The target is an ERF superfamily protein: MEIYKKLLNIQKEVKGLSKDKSSHNYDYVTGNKLLSFIKPIMDEQGLLLKTEILDIENTRQDYKTKFGEKSEILSKVMMRFTWVDTETGETDVNLFGANGQNDWEKGLGSALTYAERYFLLKYFHIATDEDDVDNAERKQKEEEELKGNKERLLERLKVCDSIEMLNKTFNDFSTSEKALTQSEKSTMHLAILNKSLTSCDTLEKLAATYKSFSKPEQTATVKIKDEMKLKLTPKTA

The starting design is a 76-residue minibinder: SEERRRIRRRYRERVEEEFERFEDALDELYREYERSGGGPEANEEFIEHYSLHAAALAQALRSAYRQYLEELEELN

The two are predicted to dock like this:
């Protein structure tokens, strides 16, 4: 498959990074260097890494220091990382779990940043000075036995022509069914929003439609809204 | 050629802009999550909104790559 030729090319290029021992303590610098190196290669080949969050679990961690008691949040995440070849549609799906522990607000962000960086290091077999004791347990069952069920669920989502219907249908799904179809549901959600914006024929309708969106929906569609605003703006002579 | 370098530079700039937009969206999402205090409903909401932003990023990156290839083909 073409996707594995592209992934192999990345693996060959990143082997050079593992030979540079002088710059590679485990911390932030190593992760940023890896991403900065891989990203141009992915872009040139038209290769995407799609990320999905399957589960979040937060646990309060209380402990004592010399200066008193301290509380942090241990965030455990289960992720699905999917390589997508945008030319062929081929995919490579990977489950990966990670942990992050920090002050209350930073635990989840730490876990997500950690997950992506360590997924890439492990996927391409890059030698590091890492202590790999934080492998998150994969709890989700392999999706292969559910492939037929996923197709049936997606057909139910595809017939929805409004956000209201899409959300009602999706909310009736079980937790595992939601995890199985979340990415496709979000793509359909975005498509419906974009269609409502591109169907506007006046600036007044565009502004009203966009104002009706939730804040996350506005953020996800602001580029298209701005393009439509420019297109619908009268030119001066 | 010089035109090929301009096409590649425009492509790289579009890609970086989209990742910056995605990161800004995630920063706001983290702040909203922190204000909620966490929990099952907050987790479901975070997962949904994260997925929406990831879908927007994927669409933008696919579009940028398609435009990049089209511009390269026009040089021939």
């Amino acid at each position: 498959m073409e996707i594995y030729k592209k992934l192999l090319n990345i693996q060959k290029e990143v082997k050079g990074l593992s030979k540079d021992k002088s710059s590679h303590n485990y911390d932030y610098v190593t992760g940023n260097k890896l991403l900065s190196f891989i990203k141009p290669i992915m872009d040139e080949q038209g290769l995407l890494l799609k990320t999905e969050i399957l589960d979040i679990e937060n646990t309060r961690q209380d402990y004592k220091t010399k200066f008193g008691e301290k509380s942090e949040i241990l965030s455990k995440v289960m992720m699905r990382f999917t390589w997508v070849d945008t030319e062929t549609g081929e995919t490579d799906v990977n489950l990966f779990g990670a942990n992050g522990q920090n002050d209350w607000e930073k635990g989840l962000g730490s876990a997500l940043t950690y997950a992506e960086r360590y997924f890439l290091l492990k996927y391409f077999h890059i030698a590091t000075d890492e202590d790999d004791v934080d492998n998150a347990e994969r709890k989700q069952k392999e999706e292969e036995e559910l492939k037929g069920n996923k197709e049936r669920l997606l057909e139910r989502l595809k017939v929805c022509d409004s956000i209201e219907m899409l959300n009602k249908t999706f909310n009736d799904f079980s937790t595992s069914e939601k995890a199985l179809t979340q990415s496709e549901k979000s793509t359909m959600h975005l498509a419906i929003l974009n269609k409502s914006l591109t169907s506007c024929d006046t600036l007044e309708k565009l502004a009203a439609t966009y104002k009706s969106f939730s804040k996350p929906e506005q953020t996800a569609t602001v580029k298209i809204k701005d393009e439509m605003k420019l297109k619908l703006t009268p030119k001066t002579a | 050629s010089e035109e090929r370098r301009r096409i590649r530079r425009r492509y790289r700039e579009r890609v970086e802009e989209e990742f910056e937009r995605f990161e800004d969206a995630l920063d706001e999402l983290y702040r909203e999550y922190e204000r909620s205090g966490g929990g099952p409903e907050a987790n479901e909401e975070f997962i949904e909104h994260y997925s929406l932003h990831a879908a927007a990023l994927a669409q933008a990156l696919r579009s940028a790559y398609r435009q990049y290839l089209e511009e390269l083909e026009e040089l021939n």

The binder lays two helices across a broad site. Helix 1 reaches target residues K39 to E44 and E105 to L112. Helix 2 meets the target strand around T51 to I56 and the target helices spanning Q182 to A220. Nothing here has been made or tested, so all structures and binding effects are predictions. Each step applies one or two swaps to the parent, the best design so far.

## Step 1: E34Q

Binder E34, in helix 1, rests against target E105. What is your call on E34Q: keep, cut, or indifferent?

Indifferent; predicted binding is flat, and the parent stays. Q34 retains the contact and adds a hydrogen bond to the E105 backbone, apparently worth little on its own.

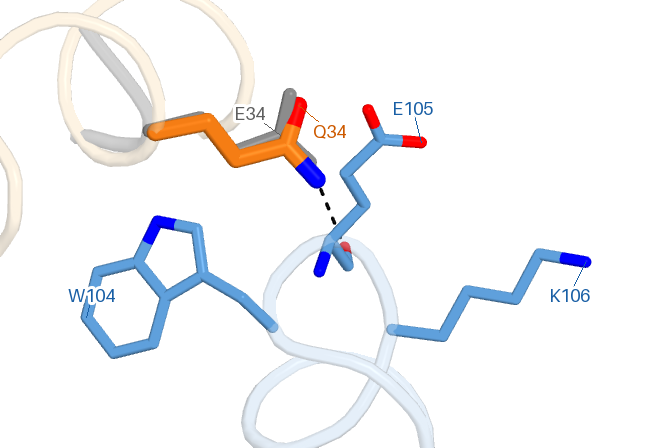
E34Q, with the old side chain gray, the new one orange, and target W104, E105 and K106 blue. Dashes in these pictures mark polar contacts in a single prediction; the text follows the consensus of the predictions, so the two can differ.

## Step 2: E28Q and Y33E

In helix 1, E28 forms a salt bridge with target K215, while Y33 hydrogen-bonds to target N58 and touches L108. Is the binder predicted to bind better with E28Q and Y33E?

No, far worse. Q28 only grazes K215, E33 finds no lasting partner, and the binder shifts. Either loss could be responsible.

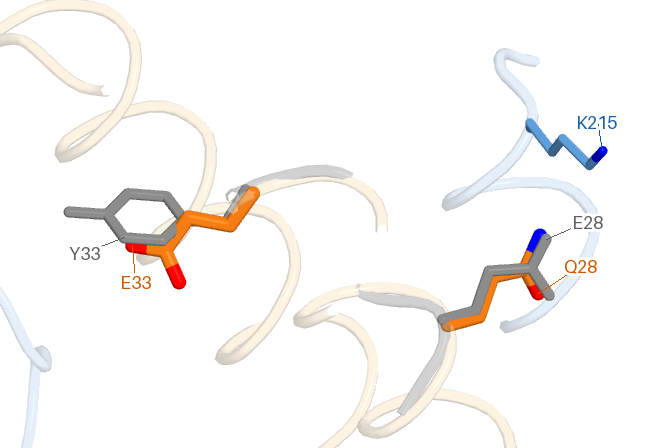
Y33E and E28Q with target K215, the old binder overlaid on the new pose.

## Step 3: I47V

Binder I47, in helix 2, nestles against target I53 and I56. Does I47V impair modelled binding?

Yes, severely. V47 leaves both isoleucines and touches target Q182 instead. Valine is just one carbon smaller, but that reach seems necessary to meet this hydrophobic strand.

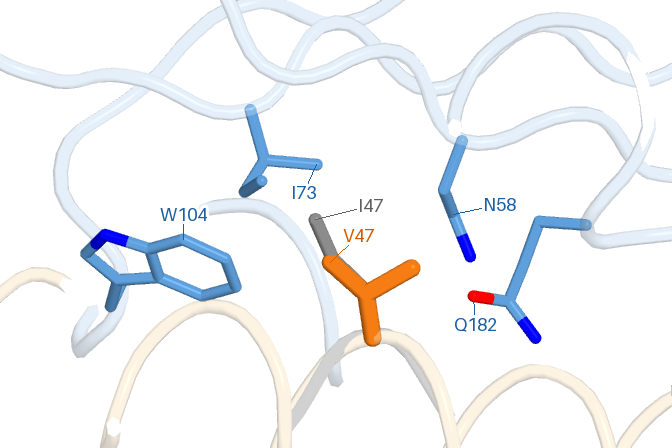
I47V with target N58, I73, W104 and Q182, the old binder overlaid on the new pose.

## Step 4: Y11R and F46M

Binder Y11 touches target D43 and hydrogen-bonds to its backbone; F46, in helix 2, sits among target I53, L108 and L112. Make a call on Y11R with F46M: keep, cut, or indifferent?

Cut; predicted binding worsens. R11 preserves the D43 contacts, M46 trades L112 for I56, and binder Y68 loses its hydrogen bond to target E44. Flexible methionine may fill the patch less well than a ring, though neither swap is isolated.

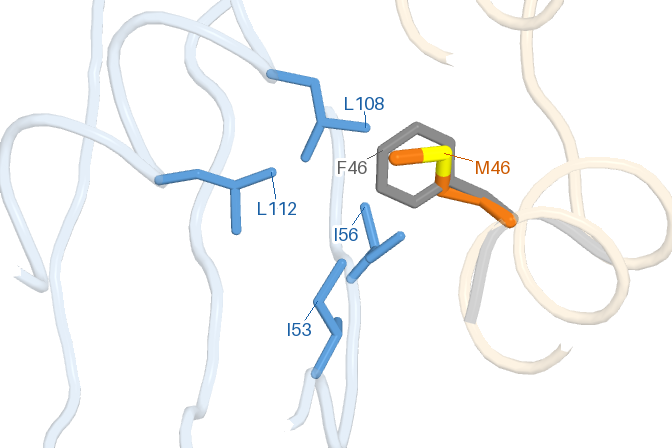
F46M with target I53, I56, L108 and L112.

## Step 5: Y33F

Binder Y33 leans on target L108 and hydrogen-bonds to N58. Is binding expected to improve with Y33F?

No, it is computed to be much weaker. F33 touches both residues but cannot make the hydrogen bond. The binder shifts, parting its R8 and Y11 from target E44 and D43, which suggests the hydroxyl helps position all of helix 1.

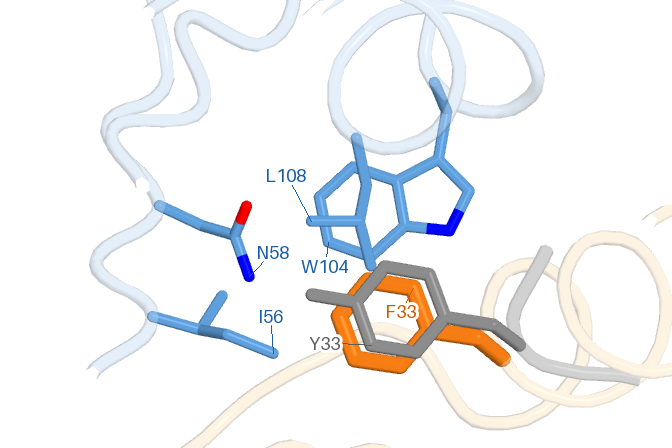
Y33F with target I56, N58, W104 and L108.

## Step 6: H49N and Y50L

In helix 2, H49 touches target P216, while Y50 covers target T51 and I53 and hydrogen-bonds to T51. Do H49N and Y50L impair predicted binding?

Yes, they do. N49 still meets P216, but L50 makes no stable contact and the binder sits differently. Losing tyrosine's ring and hydroxyl is the likelier cause.

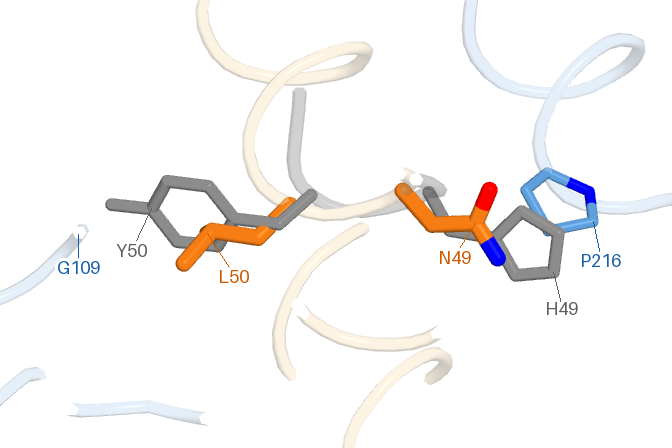
Y50L and H49N with target G109 and P216, the old binder overlaid on the new pose.

## Step 7: H53F

Binder H53, in helix 2, lies against target P216 and T219. How would you call H53F: keep, cut, or indifferent?

Keep; predicted binding improves, and this becomes the parent. F53 holds both contacts and adds target A220, while binder F46 reaches target I56. A nonpolar ring probably suits this largely hydrophobic patch better than polar histidine.

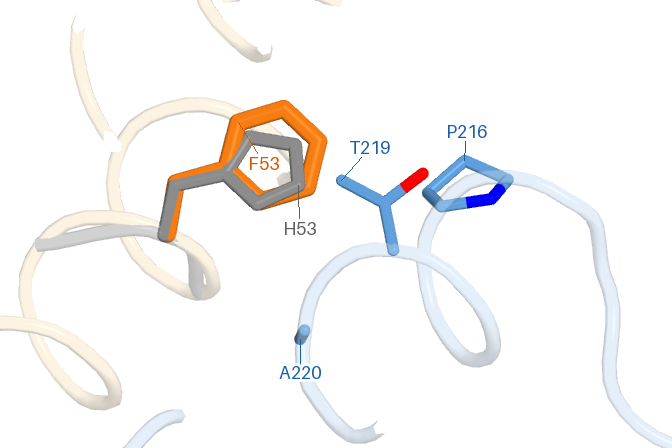
H53F with target P216, T219 and A220.

## Step 8: Y50I and S51K

Binder Y50 engages target T51 and I53, and its neighbour S51 hydrogen-bonds to target S186 and the Q182 backbone. Does the modelled binder bind better with Y50I and S51K?

No, worse. The binder shifts and those hydrogen bonds vanish, with I50 meeting target L108 and K51 meeting N58 and Q182. This second setback on replacing Y50 suggests the tyrosine matters, although lysine's bulk may contribute.

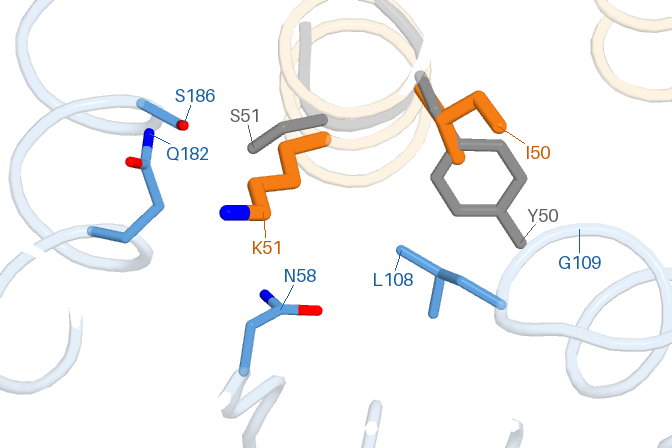
S51K and Y50I with target N58, L108, Q182 and S186, the old binder overlaid on the new pose.

## Step 9: E18L and F53W

Binder E18, in helix 1, forms a salt bridge with target K223; F53 covers target P216, T219 and A220. Do E18L and F53W impair computed binding?

Yes, greatly. L18 hardly reaches K223, whereas W53 keeps its three partners and hydrogen-bonds to the P216 backbone. Binder R14 now lies near the like-charged K223. Poorer charge pairing is a plausible cause, but tryptophan may also be too large.

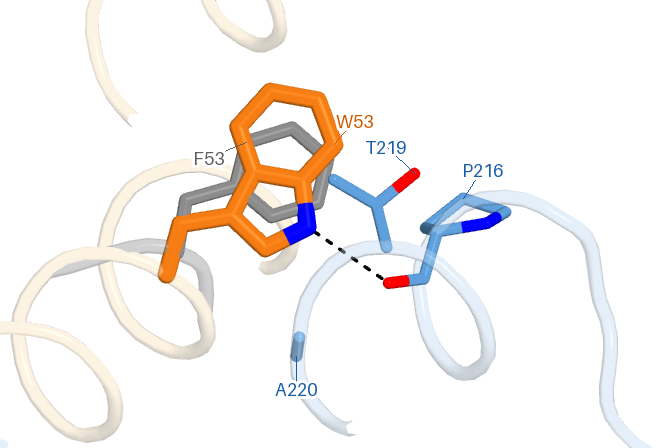
F53W with target P216, T219 and A220.

## Step 10: E34H and L69N

Binder E34 touches target E105, while L69, in helix 2, has no regular target partner. Your call on E34H with L69N: keep, cut, or indifferent?

Keep; modelled binding improves, and both swaps enter the parent. H34 lies against target W104 and E105, hydrogen-bonding through its own backbone to W104 and also to the E105 backbone. Binder Y33 gains W104 too. N69 makes no lasting contact, so histidine's ring is the likelier, though unproven, contributor.

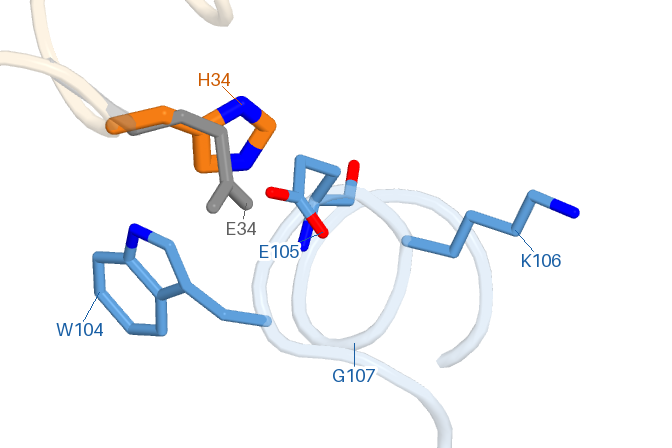
E34H with target W104, E105, K106 and G107.

## Step 11: E44L

The binder's own E44, in helix 2, forms a salt bridge with target K178. Is predicted binding better with E44L?

No, worse. L44 has no stable target contact. The lost charge pair is the probable reason, since leucine offers no packing in return.

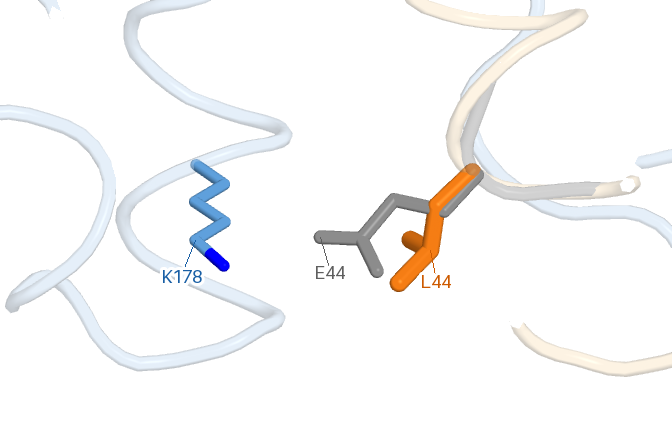
E44L with target K178.

## Step 12: R21Q and G37D

Binder R21, in helix 1, skims target V222 and K223; G37, in the binder's loop, brushes target W104. Do R21Q and G37D impair predicted binding?

No; it is left about the same, and the parent stays. Q21 only skims K223, and D37 has no consistent partner. Both positions seem peripheral, and contacts gained elsewhere bring no clear benefit.

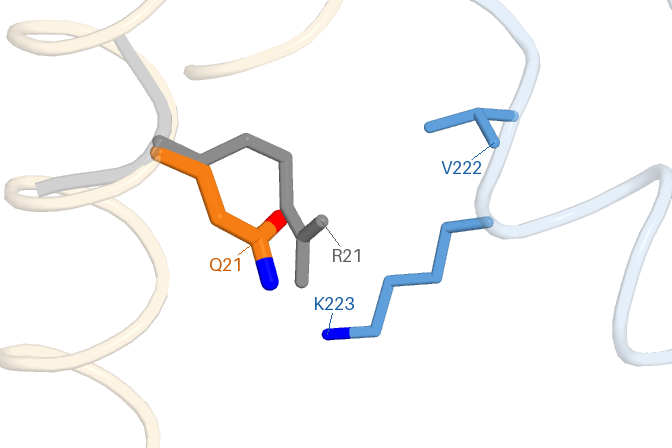
R21Q with target V222 and K223.

## Step 13: N43D

Binder N43, early in helix 2, touches target I56 and hydrogen-bonds to its backbone. What about N43D: keep, cut, or indifferent?

Cut; computed binding worsens. D43 still touches I56 but loses the hydrogen bond, and binder Y33 and H34 each lose an interaction with target W104. Asparagine probably donates a hydrogen to a backbone carbonyl, which charged aspartate cannot do.

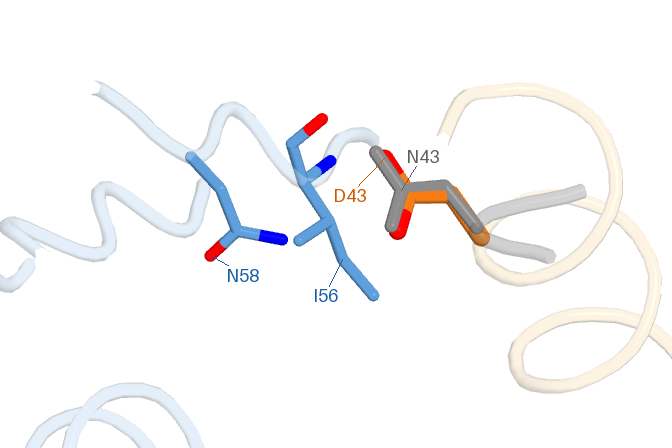
N43D with target I56 and N58.

## Step 14: F19R and A54M

F19, in binder helix 1, scarcely reaches target K39, and A54, in helix 2, just brushes target T51. Is the binder expected to bind better with F19R and A54M?

Yes, better, and both join the parent. R19 forms a salt bridge with target D43 and rests against K39 despite their like charges. M54 extends onto target K50 and T51. Each turns a marginal contact into a fuller one, so either or both may explain the gain.

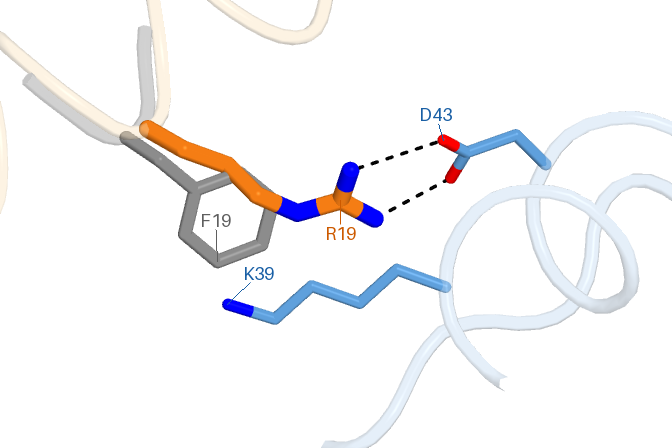
F19R with target K39 and D43.

## Step 15: S51A and R62F

Binder S51 hydrogen-bonds to target Q182 and S186; R62, further along helix 2, touches target T86. Do S51A and R62F impair modelled binding?

No; it remains about level, and the parent is unchanged. A51 still touches Q182, and F62 still touches T86. Serine's hydrogen bonds appear dispensable, unless F62 offsets their loss.

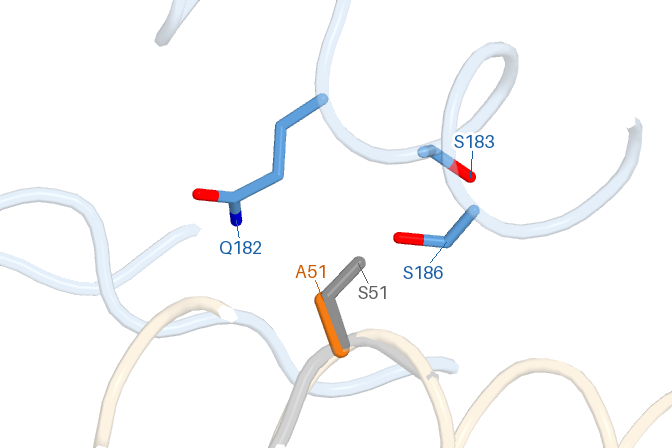
S51A with target Q182, S183 and S186.

## Step 16: Y33N and S51P

Binder Y33 now engages target N58, W104 and L108, and S51 bonds to target Q182 and S186. Give a call on Y33N with S51P: keep, cut, or indifferent?

Cut; predicted binding falls sharply. N33 merely grazes L108, binder H34 loses W104, and P51 touches Q182 without hydrogen bonds. Losing tyrosine could suffice, as step 5 suggests, though proline may also strain helix 2.

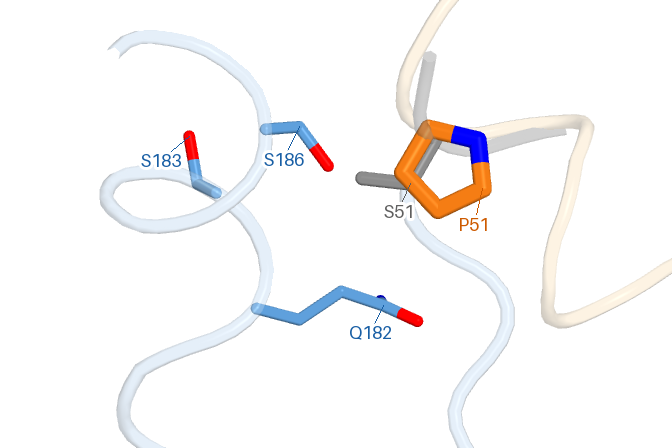
S51P with target Q182, S183 and S186.

## Step 17: F46Y and S51R

Binder F46 sits among target I53, L108 and L112, with S51 against target Q182 and S186. Is computed binding better with F46Y and S51R?

No, worse. Y46 trades L112 for I56, while R51 spreads over target E52, Q182 and S186, hydrogen-bonding to Q182. Binder Y30 also loses L112, and binder E44 loses its salt bridge. Added bulk at either position may disturb neighbouring contacts.

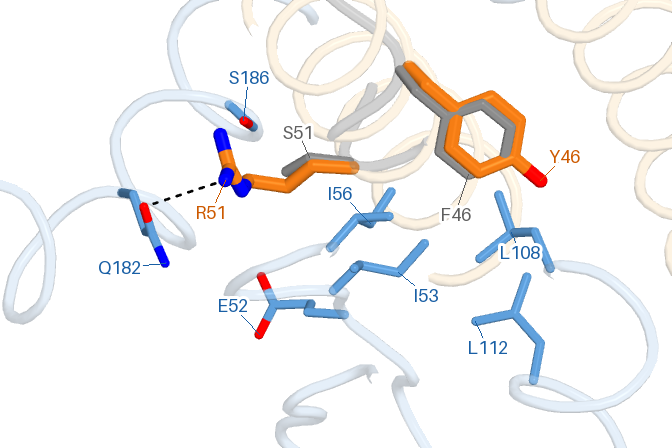
S51R and F46Y with target E52, I53, I56, L108, L112, Q182 and S186.

## What the target wants

The best design comes from step 14 and carries F19R, E34H, H53F, A54M and L69N. It is predicted to bind far better than the start, with a confidently modelled interface: SEERRRIRRRYRERVEEERERFEDALDELYREYHRSGGGPEANEEFIEHYSLFMAALAQALRSAYRQYNEELEELN

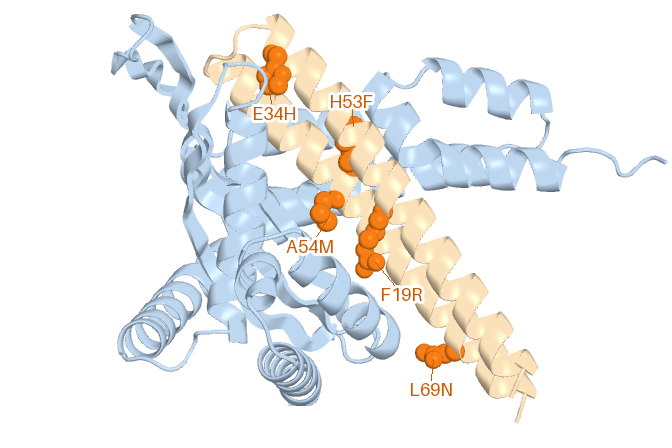
The final complex, with the target pale blue, the binder pale orange, and side chains that differ from the start as orange spheres.

The predictions favor full-sized hydrophobic side chains on binder helix 2: isoleucine at 47 against target I53 and I56, and phenylalanine at 53 against target P216 to A220. They also favor specific polar partners: binder Y33 for target N58, binder N43 for the target I56 backbone, and binder E44 for target K178.

Paired swaps give less certain support to binder E18, R19 and E28 facing opposite charges, H34 beside target W104, F46 among the target's hydrophobic residues, and Y50 and M54 over target T51. Binder position 51 seems best kept as serine or alanine.

The predictions argue against breaking salt bridges, and against assuming that a similar residue is a safe one: shortening binder I47, removing the hydroxyl of Y33 or making N43 acidic each weakens modelled binding.